# A minibinder against the ribonuclease VapC

The target was the bacterial ribonuclease VapC.

Target sequence: MRAYLDSDILIWHLRGEIRALDFIRSLQDSHAYALWIGALQRAEIIFFMRPSEEADTLLFLSEFKTAPVDQVIVDEAGSLYRRWRPSHGIDINDAILAATVMRTGGTLFTLNSKHYPMPGIVVKKAW

Starting binder: SLEEKARNAMKKYKKALASGSSDAFYELGKELSPEERSLLLVIIVLAANGGYDIDDAFEILFTLFSRN

Folding the sequences together gives this model.
């Protein structure tokens, strides 16, 4: 089953937060999950990392598969965004990640579960 | 507005590209708000995934995600 990690979990890990390390390790040790991220979550890390951190960052990200963003996902994300932004303040990245998880299946892990109110997605707070 | 935030982010992104500094994108990330970062990244990924130039990707974003 796919475990999609939101970028905030990954960023906390790269900054040395032990709760993030323990959480990621727990998913790996369960053997129930393959680790995944969305393309935008990967891009947020890659574009804004310190250049000196690149090698370590890419090594860490090599543990994850990255889901592409295609036209079907973008069309679905647009619908989710228009539906849920007024009531829940979701952003476009939230909508694209949600559409990705809904289409592929799996569980989305995040620190911000309130941004994923959609009934067709399995969301769990990481800690 | 969402469009104004995206235009501001695009302007700063183009400036960072032109600077040639190895730290330009790291510094850009600190300068942008979380929403501006999200908008910029969506535009960049749409451009890369669809083979659009960045300005066309901007227009696609606001066609698909905005309300009339």
């Amino acid at each position: 089953m796919r475990a999609y990690l939101d970028s905030d979990i990954l960023i906390w890990h790269l900054r040395g937060e032990i709760r993030a390390l323990d959480f990621i390790r727990s998913l790996q040790d369960s053997h129930a999950y393959a680790l995944w991220i969305g393309a935008l979550q990967r891009a947020e890390i890659i574009f804004f990392m310190r250049p000196s951190e690149e090698a370590d960052t890419l090594l860490f990200l090599s543990e994850f598969k990255t889901a592409p963003v295609d036209q079907v996902i973008v069309d679905e994300a647009g619908s989710l965004y228009r539906r849920w932004r007024p009531s829940h303040g979701i952003d476009i990245n939230d909508a694209i990640l949600a559409a990705t998880v809904m289409r592929t299946g799996g569980t989305l892990f995040t620190l911000n579960s309130k941004h994923y109110p959609m009934p067709g997605i399995v969301v769990k707070k990481a800690w | 507005s969402l469009e104004e935030k995206a235009r501001n982010a695009m302007k700063k992104y183009k400036k960072a590209l032109a600077s040639g500094s190895s730290d330009a994108f790291y510094e850009l990330g600190k300068e942008l708000s979380p929403e501006e970062r999200s908008l910029l990244l969506v535009i960049i990924v749409l451009a890369a995934n669809g083979g659009y130039d960045i300005d066309d990707a901007f227009e696609i974003l606001f066609t698909l995600f905005s309300r009339n």

All structures and effects described here came from computational prediction, and none was confirmed by experiment.

## Helix 3 and its neighbours

With G50->D adopted, the binder was predicted to hold the target about as tightly as before. G50, in the binder's helix 3, had made no steady contact, and the aspartate only grazed the target's Q71. Elsewhere, binder L61 lost its packing on target I92. The new charge seemed to find little use, and the starting design remained the running best.

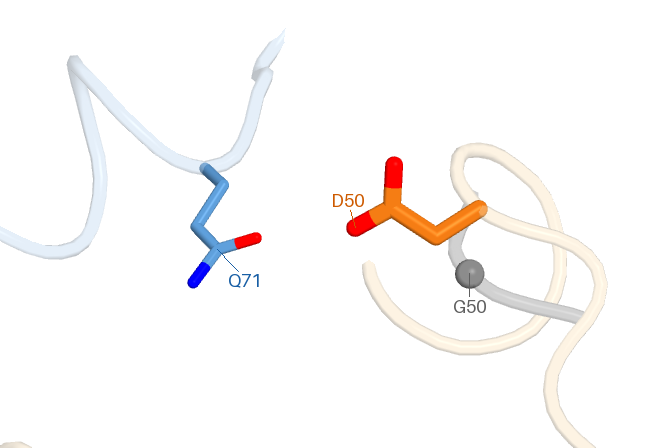
G50->D beside the target's Q71, with the old side chain in gray, the new one in orange and target residues in blue. Each close-up shows one of several predicted models, with close polar atoms joined by dashes; the text goes by what most predictions agree on, which may be fewer bonds.

S38->K/L64->A left the binder a far stronger one in prediction. In helix 3, S38 had hydrogen-bonded to the target's N93; the longer, positive lysine packed on N93 and formed a salt bridge with target D91. In helix 4, alanine kept both of the leucine's interactions, packing on target V74 and a backbone hydrogen bond to target R82. Binder Y13 and F25 also settled on target F47, and binder L28 on target F48, although some packing on target L40 and I92 was lost. Charge pairing and a less crowded fit may both have helped, but their shares could not be separated. This mutant became the running best.

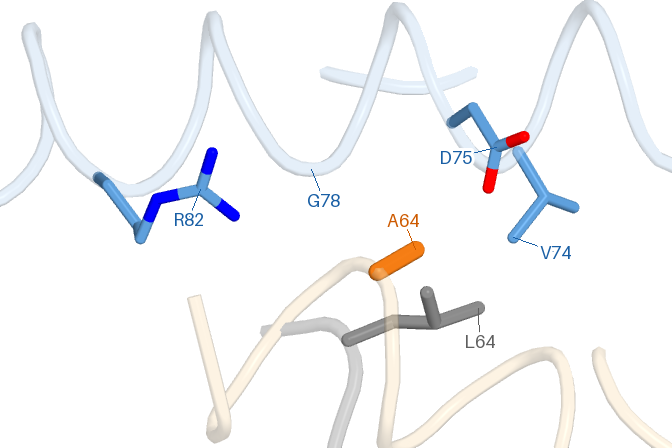
L64->A, shown with the target's V74, D75, G78 and R82.

Following S22->K/R37->K, predicted affinity increased relative to the running best. Binder position 22, in a loop, only brushed the target's P51 with either side chain, and K37 in helix 3 lay against target F48 as the arginine had. Binder L32 gained a contact with F48, perhaps covering that ring more fully, but the swapped residues' own contacts did not explain the gain. Both swaps were carried forward.

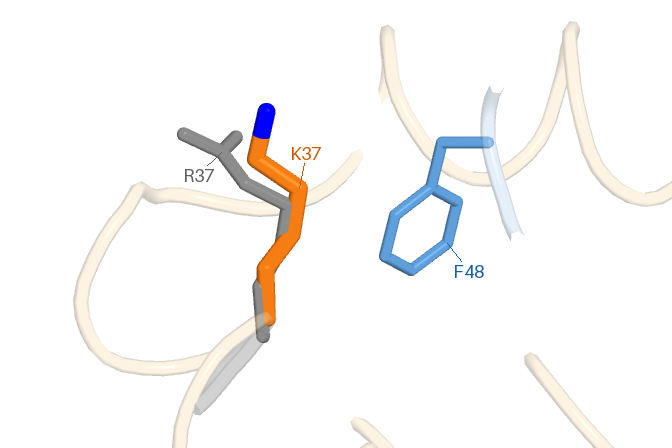
R37->K next to the target's F48.

## Helix 2 and the target's F47 to P51 stretch

The L28->G/F65->L mutant performed far worse in prediction than the running best. L28, in the binder's helix 2, had packed on target F48, which glycine could not do. F65, in helix 4, had nestled among the target's V74, A77, G78, Y81, I92 and I96, whereas leucine reached only Y81. Binder F25 moved onto F48, while binder Y13 left target F47 and binder Y26 left target R50. Two separate hydrophobic patches had thinned, and either could have accounted for the loss. The mutant was dropped.

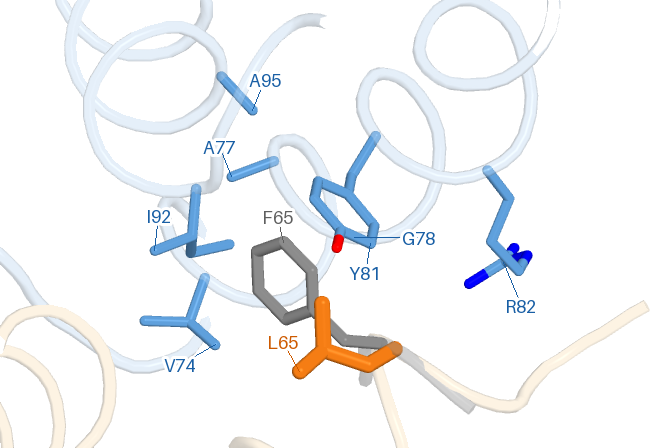
F65->L among the target's V74, A77, G78, Y81, R82, I92 and A95.

Had D23->Y/L28->V been adopted, the predicted hold on the target would have been much weaker. The binder's loop residue D23 had just reached target P51, and tyrosine made no steady contact. Valine at 28, hydrophobic but shorter than leucine, lost target F48. The same shifts of binder F25, Y13 and Y26 appeared again, which pointed to position 28 as their common cause. Neither swap was kept.

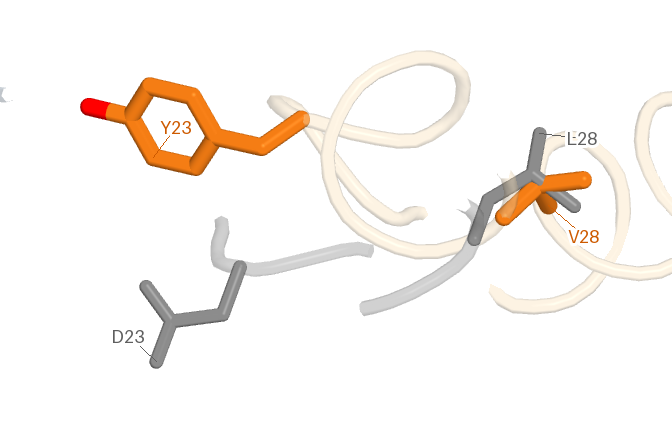
D23->Y/L28->V with the old binder laid onto the new pose, and no target residue close enough to be drawn.

Y26->D/I60->N made the binder a far weaker one in the model. Y26, in helix 2, had lain along the target's M49, R50 and P51 and hydrogen-bonded to R50. Aspartate kept none of this, although its charge might have suited an arginine. In helix 4, N60 packed on target Q71 as the isoleucine had and added a hydrogen bond. Binder L28 and L32 also came off target F48. Loss of the ring at 26 was the likelier cause, though it was not tested alone, and the running best stood.

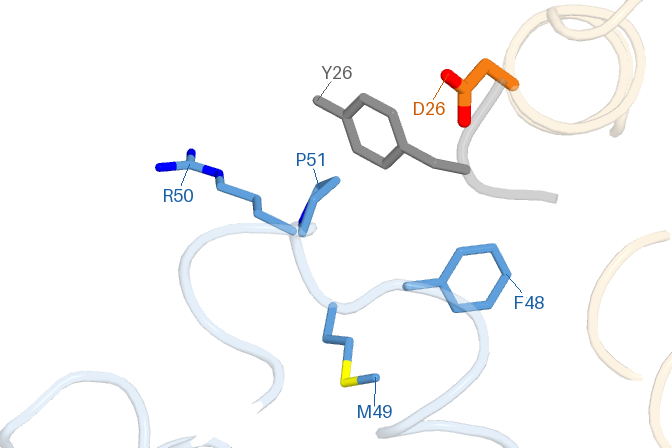
Y26->D facing the target's F48, M49, R50 and P51.

After I44->Y/A64->V, computed affinity decreased against the running best. Tyrosine at 44, in the binder's helix 3, still packed on target F47, and valine at 64 kept the contacts with target V74 and R82. The changes lay elsewhere: binder V42 traded target I96 for I92, and binder K38 and L46 lost their packing on target N93 and D70, respectively, while a few other contacts formed. The added bulk may have nudged the helices out of their best fit. The swaps were set aside.

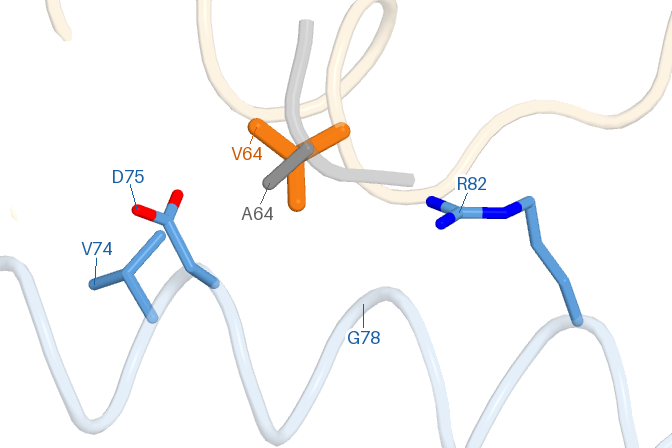
A64->V, shown with the target's V74, D75, G78 and R82.

Against the target, the L28->A form was predicted to perform far worse than the running best. This single swap removed the contact with target F48 and reproduced the earlier pattern: binder F25 moved onto F48, Y13 lost target F47, and Y26 lost target R50. Glycine, valine and alanine had thus all given the same picture, suggesting that leucine's reach both covered F48 and kept its neighbours in place. L28 was retained.

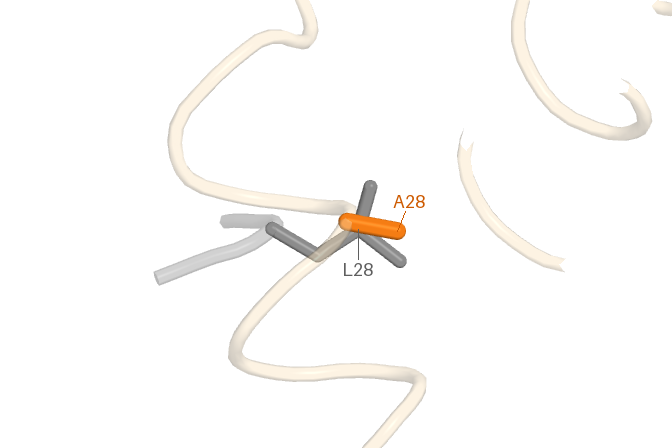
L28->A with the old binder laid onto the new pose, and no target residue near enough to be drawn.

With L2->I/F25->Y in place, the target was expected to be held about equally tightly. L2, in the binder's helix 1, had only skimmed target Y81, and isoleucine made no steady contact. In helix 2, Y25 packed on target F47 just as phenylalanine had, so the added hydroxyl appeared to matter little. The running best was unchanged.

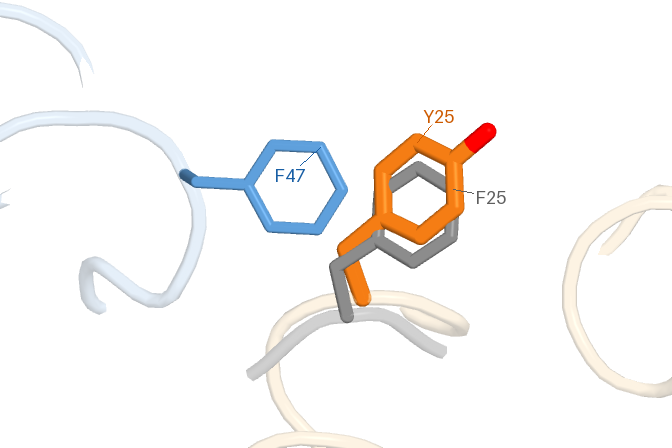
F25->Y against the target's F47.

## Helices 3 and 4 opposite the target's V74 and Y81

L46->E/A64->S left the binder a far weaker one by prediction. Binder L46, in helix 3, had packed on the target's D70 and V74, and A64 had also rested on V74. The mutant could not be placed on the target with confidence, so its contacts were unknown. Plausibly, glutamate was repelled by D70, and two polar side chains made poor partners for a hydrophobic valine. Neither swap went forward.

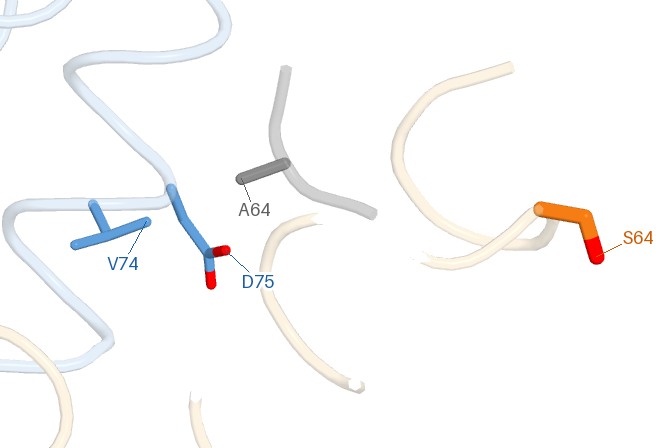
A64->S near the target's V74 and D75, with the mutant laid onto the earlier design's pose.

Predicted affinity following K5->Q/R67->K was maintained at about the level of the running best. Binder position 5, in helix 1, had no steady contact before or after, and position 67, in helix 4, only grazed target R82 as either arginine or lysine. Both seemed too peripheral for such mild swaps to matter, and the running best stayed.

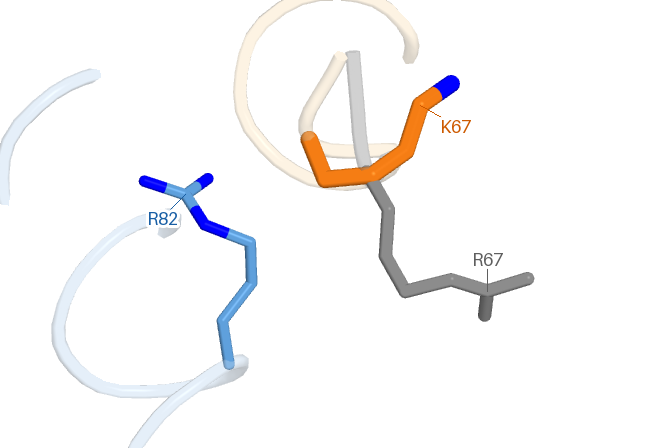
R67->K beside the target's R82.

The D23->E/A64->I form performed far worse than the running best in the prediction. The longer glutamate in the binder's loop packed on target P51, and I64 kept the contacts with target V74 and R82. Binder V42 and L61 returned to target I92, and binder V45 to target L40, as in the starting design with its L64. Meanwhile, binder L32, L46 and N49 lost their packing on target F48, D70 and P68, respectively. A large side chain at 64 probably pushed the binder back toward its earlier fit, though the glutamate's part was unresolved. The mutant was discarded.

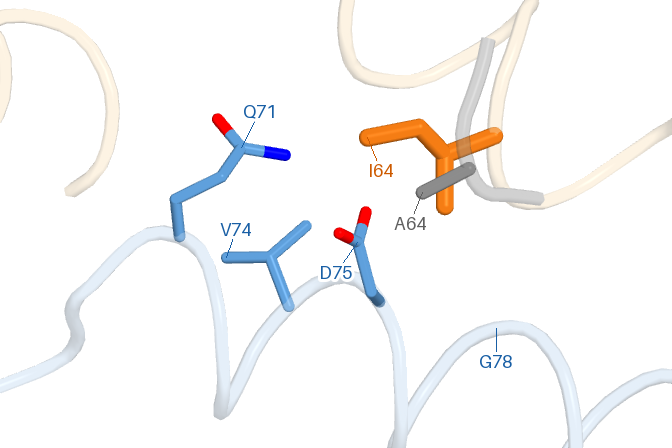
A64->I, shown with the target's Q71, V74, D75 and G78.

Had L41->V/F65->D been adopted, the modelled hold on the target would have been far weaker. Binder L41, in helix 3, had sat among the target's A43, E44, F47 and F48, and F65 had filled the hydrophobic site around target Y81 and I96. No reliable bound arrangement emerged for the mutant. Shortening one central side chain and putting a charge in place of the other probably undermined both patches. The running best was kept.

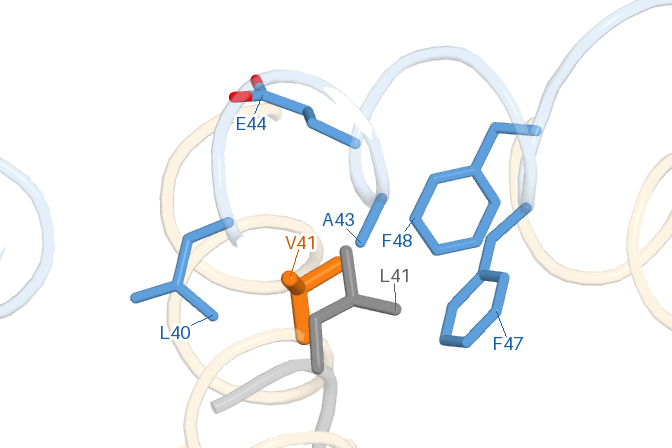
L41->V among the target's L40, A43, E44, F47 and F48.

S66->W made the binder a stronger one in prediction. S66, in helix 4, had made no steady contact, whereas tryptophan packed on the target's Y81 and I92. The neighbouring binder F65 also gained target A95. The broad indole ring apparently extended the hydrophobic patch onto surface that serine could not cover, and the mutant became the running best.

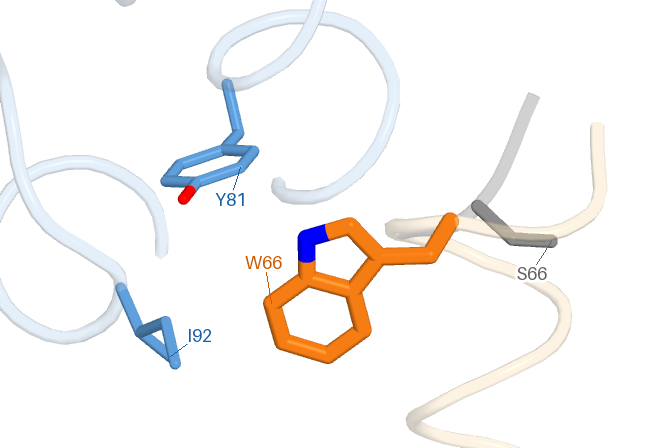
S66->W against the target's Y81 and I92.

## The surface around the target's F47 and F48

Following Y26->H, computed affinity held roughly level with the running best. In that design, binder Y26 packed on the target's R50 and P51. Histidine packed on target M49 and R50 instead and hydrogen-bonded to the backbone of target F48. Unlike the earlier aspartate, it offered a flat ring, which may have been what this stretch required. With no clear gain, tyrosine stayed.

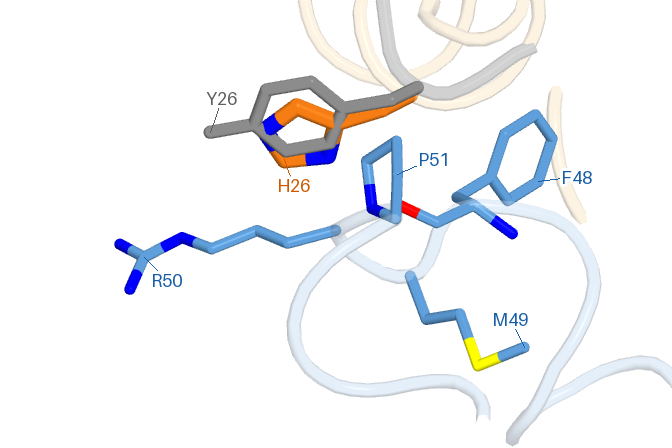
Y26->H facing the target's F48, M49, R50 and P51.

Against the target, the K38->D/L41->W mutant was predicted to fare far worse than the running best. Aspartate at binder position 38 replaced the salt bridge to target D91 with a close approach of like charges. W41 still touched target A43 and F47 but lost E44 and F48. Binder L28 and L32 also left F48, and binder I44 left F47. Repulsion and an oversized ring were both plausible causes, and neither swap was kept.

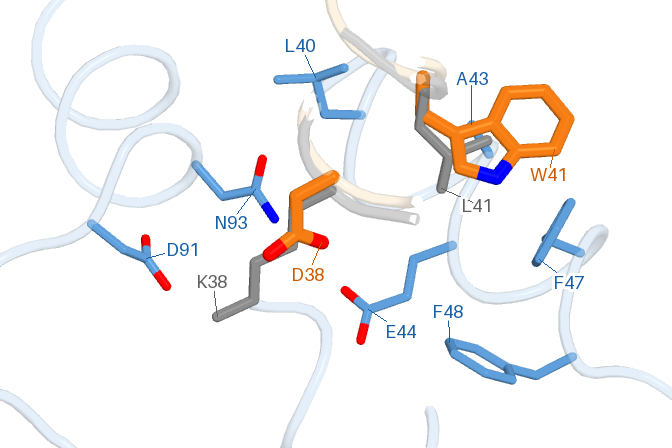
K38->D/L41->W, shown with the target's L40, A43, E44, F47, F48, D91 and N93.

With F25->H adopted, the target would have been held about as tightly, according to the model. Histidine at this binder position packed on target F47, as phenylalanine and tyrosine had, suggesting that any of these rings would serve. The running best was left as it was.

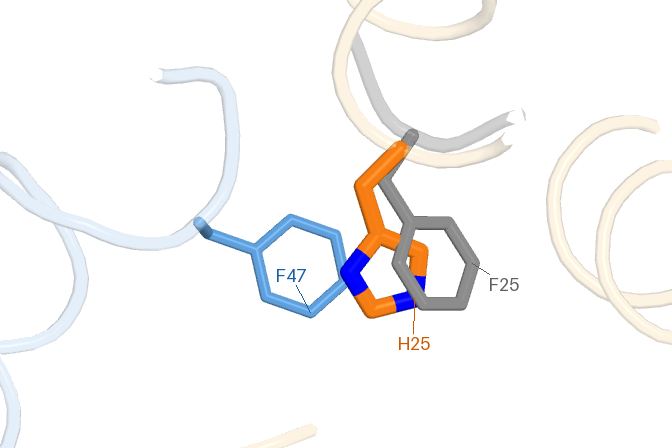
F25->H against the target's F47.

## The whole interface

The best design overall carried S22->K/R37->K/S38->K/L64->A/S66->W. It was predicted to bind far better than the starting design, with a confidently modelled interface.

Final binder: SLEEKARNAMKKYKKALASGSKDAFYELGKELSPEEKKLLLVIIVLAANGGYDIDDAFEILFTAFWRN

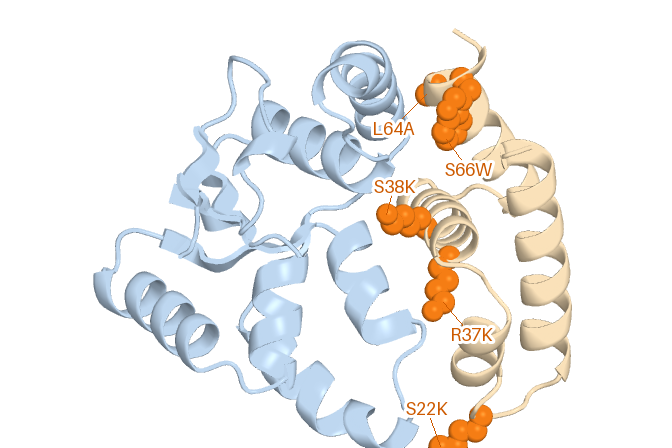
The final complex, with the target in pale blue, the binder in pale orange and the side chains that differ from the start as orange spheres.

The predictions favored a binder that covered two hydrophobic regions of VapC. Around the target's F47 and F48, they favored leucine at binder positions 28 and 41, supported by Y13, L32, K37 and I44. Position 25 accepted phenylalanine, tyrosine or histidine, and position 26 accepted tyrosine or histidine against target R50. Around the target's V74, Y81, I92 and I96, they favored leucine at binder position 46, a small alanine at 64, phenylalanine at 65 and tryptophan at 66. Between these regions, they favored a lysine at 38 to pair with target D91.

The clearest thing to avoid was a shorter side chain at binder position 28. The other warnings came from paired swaps and were less certain: acidic residues at 26, 38, 46 or 65, valine or tryptophan at 41, leucine at 65, and anything larger than alanine at 64.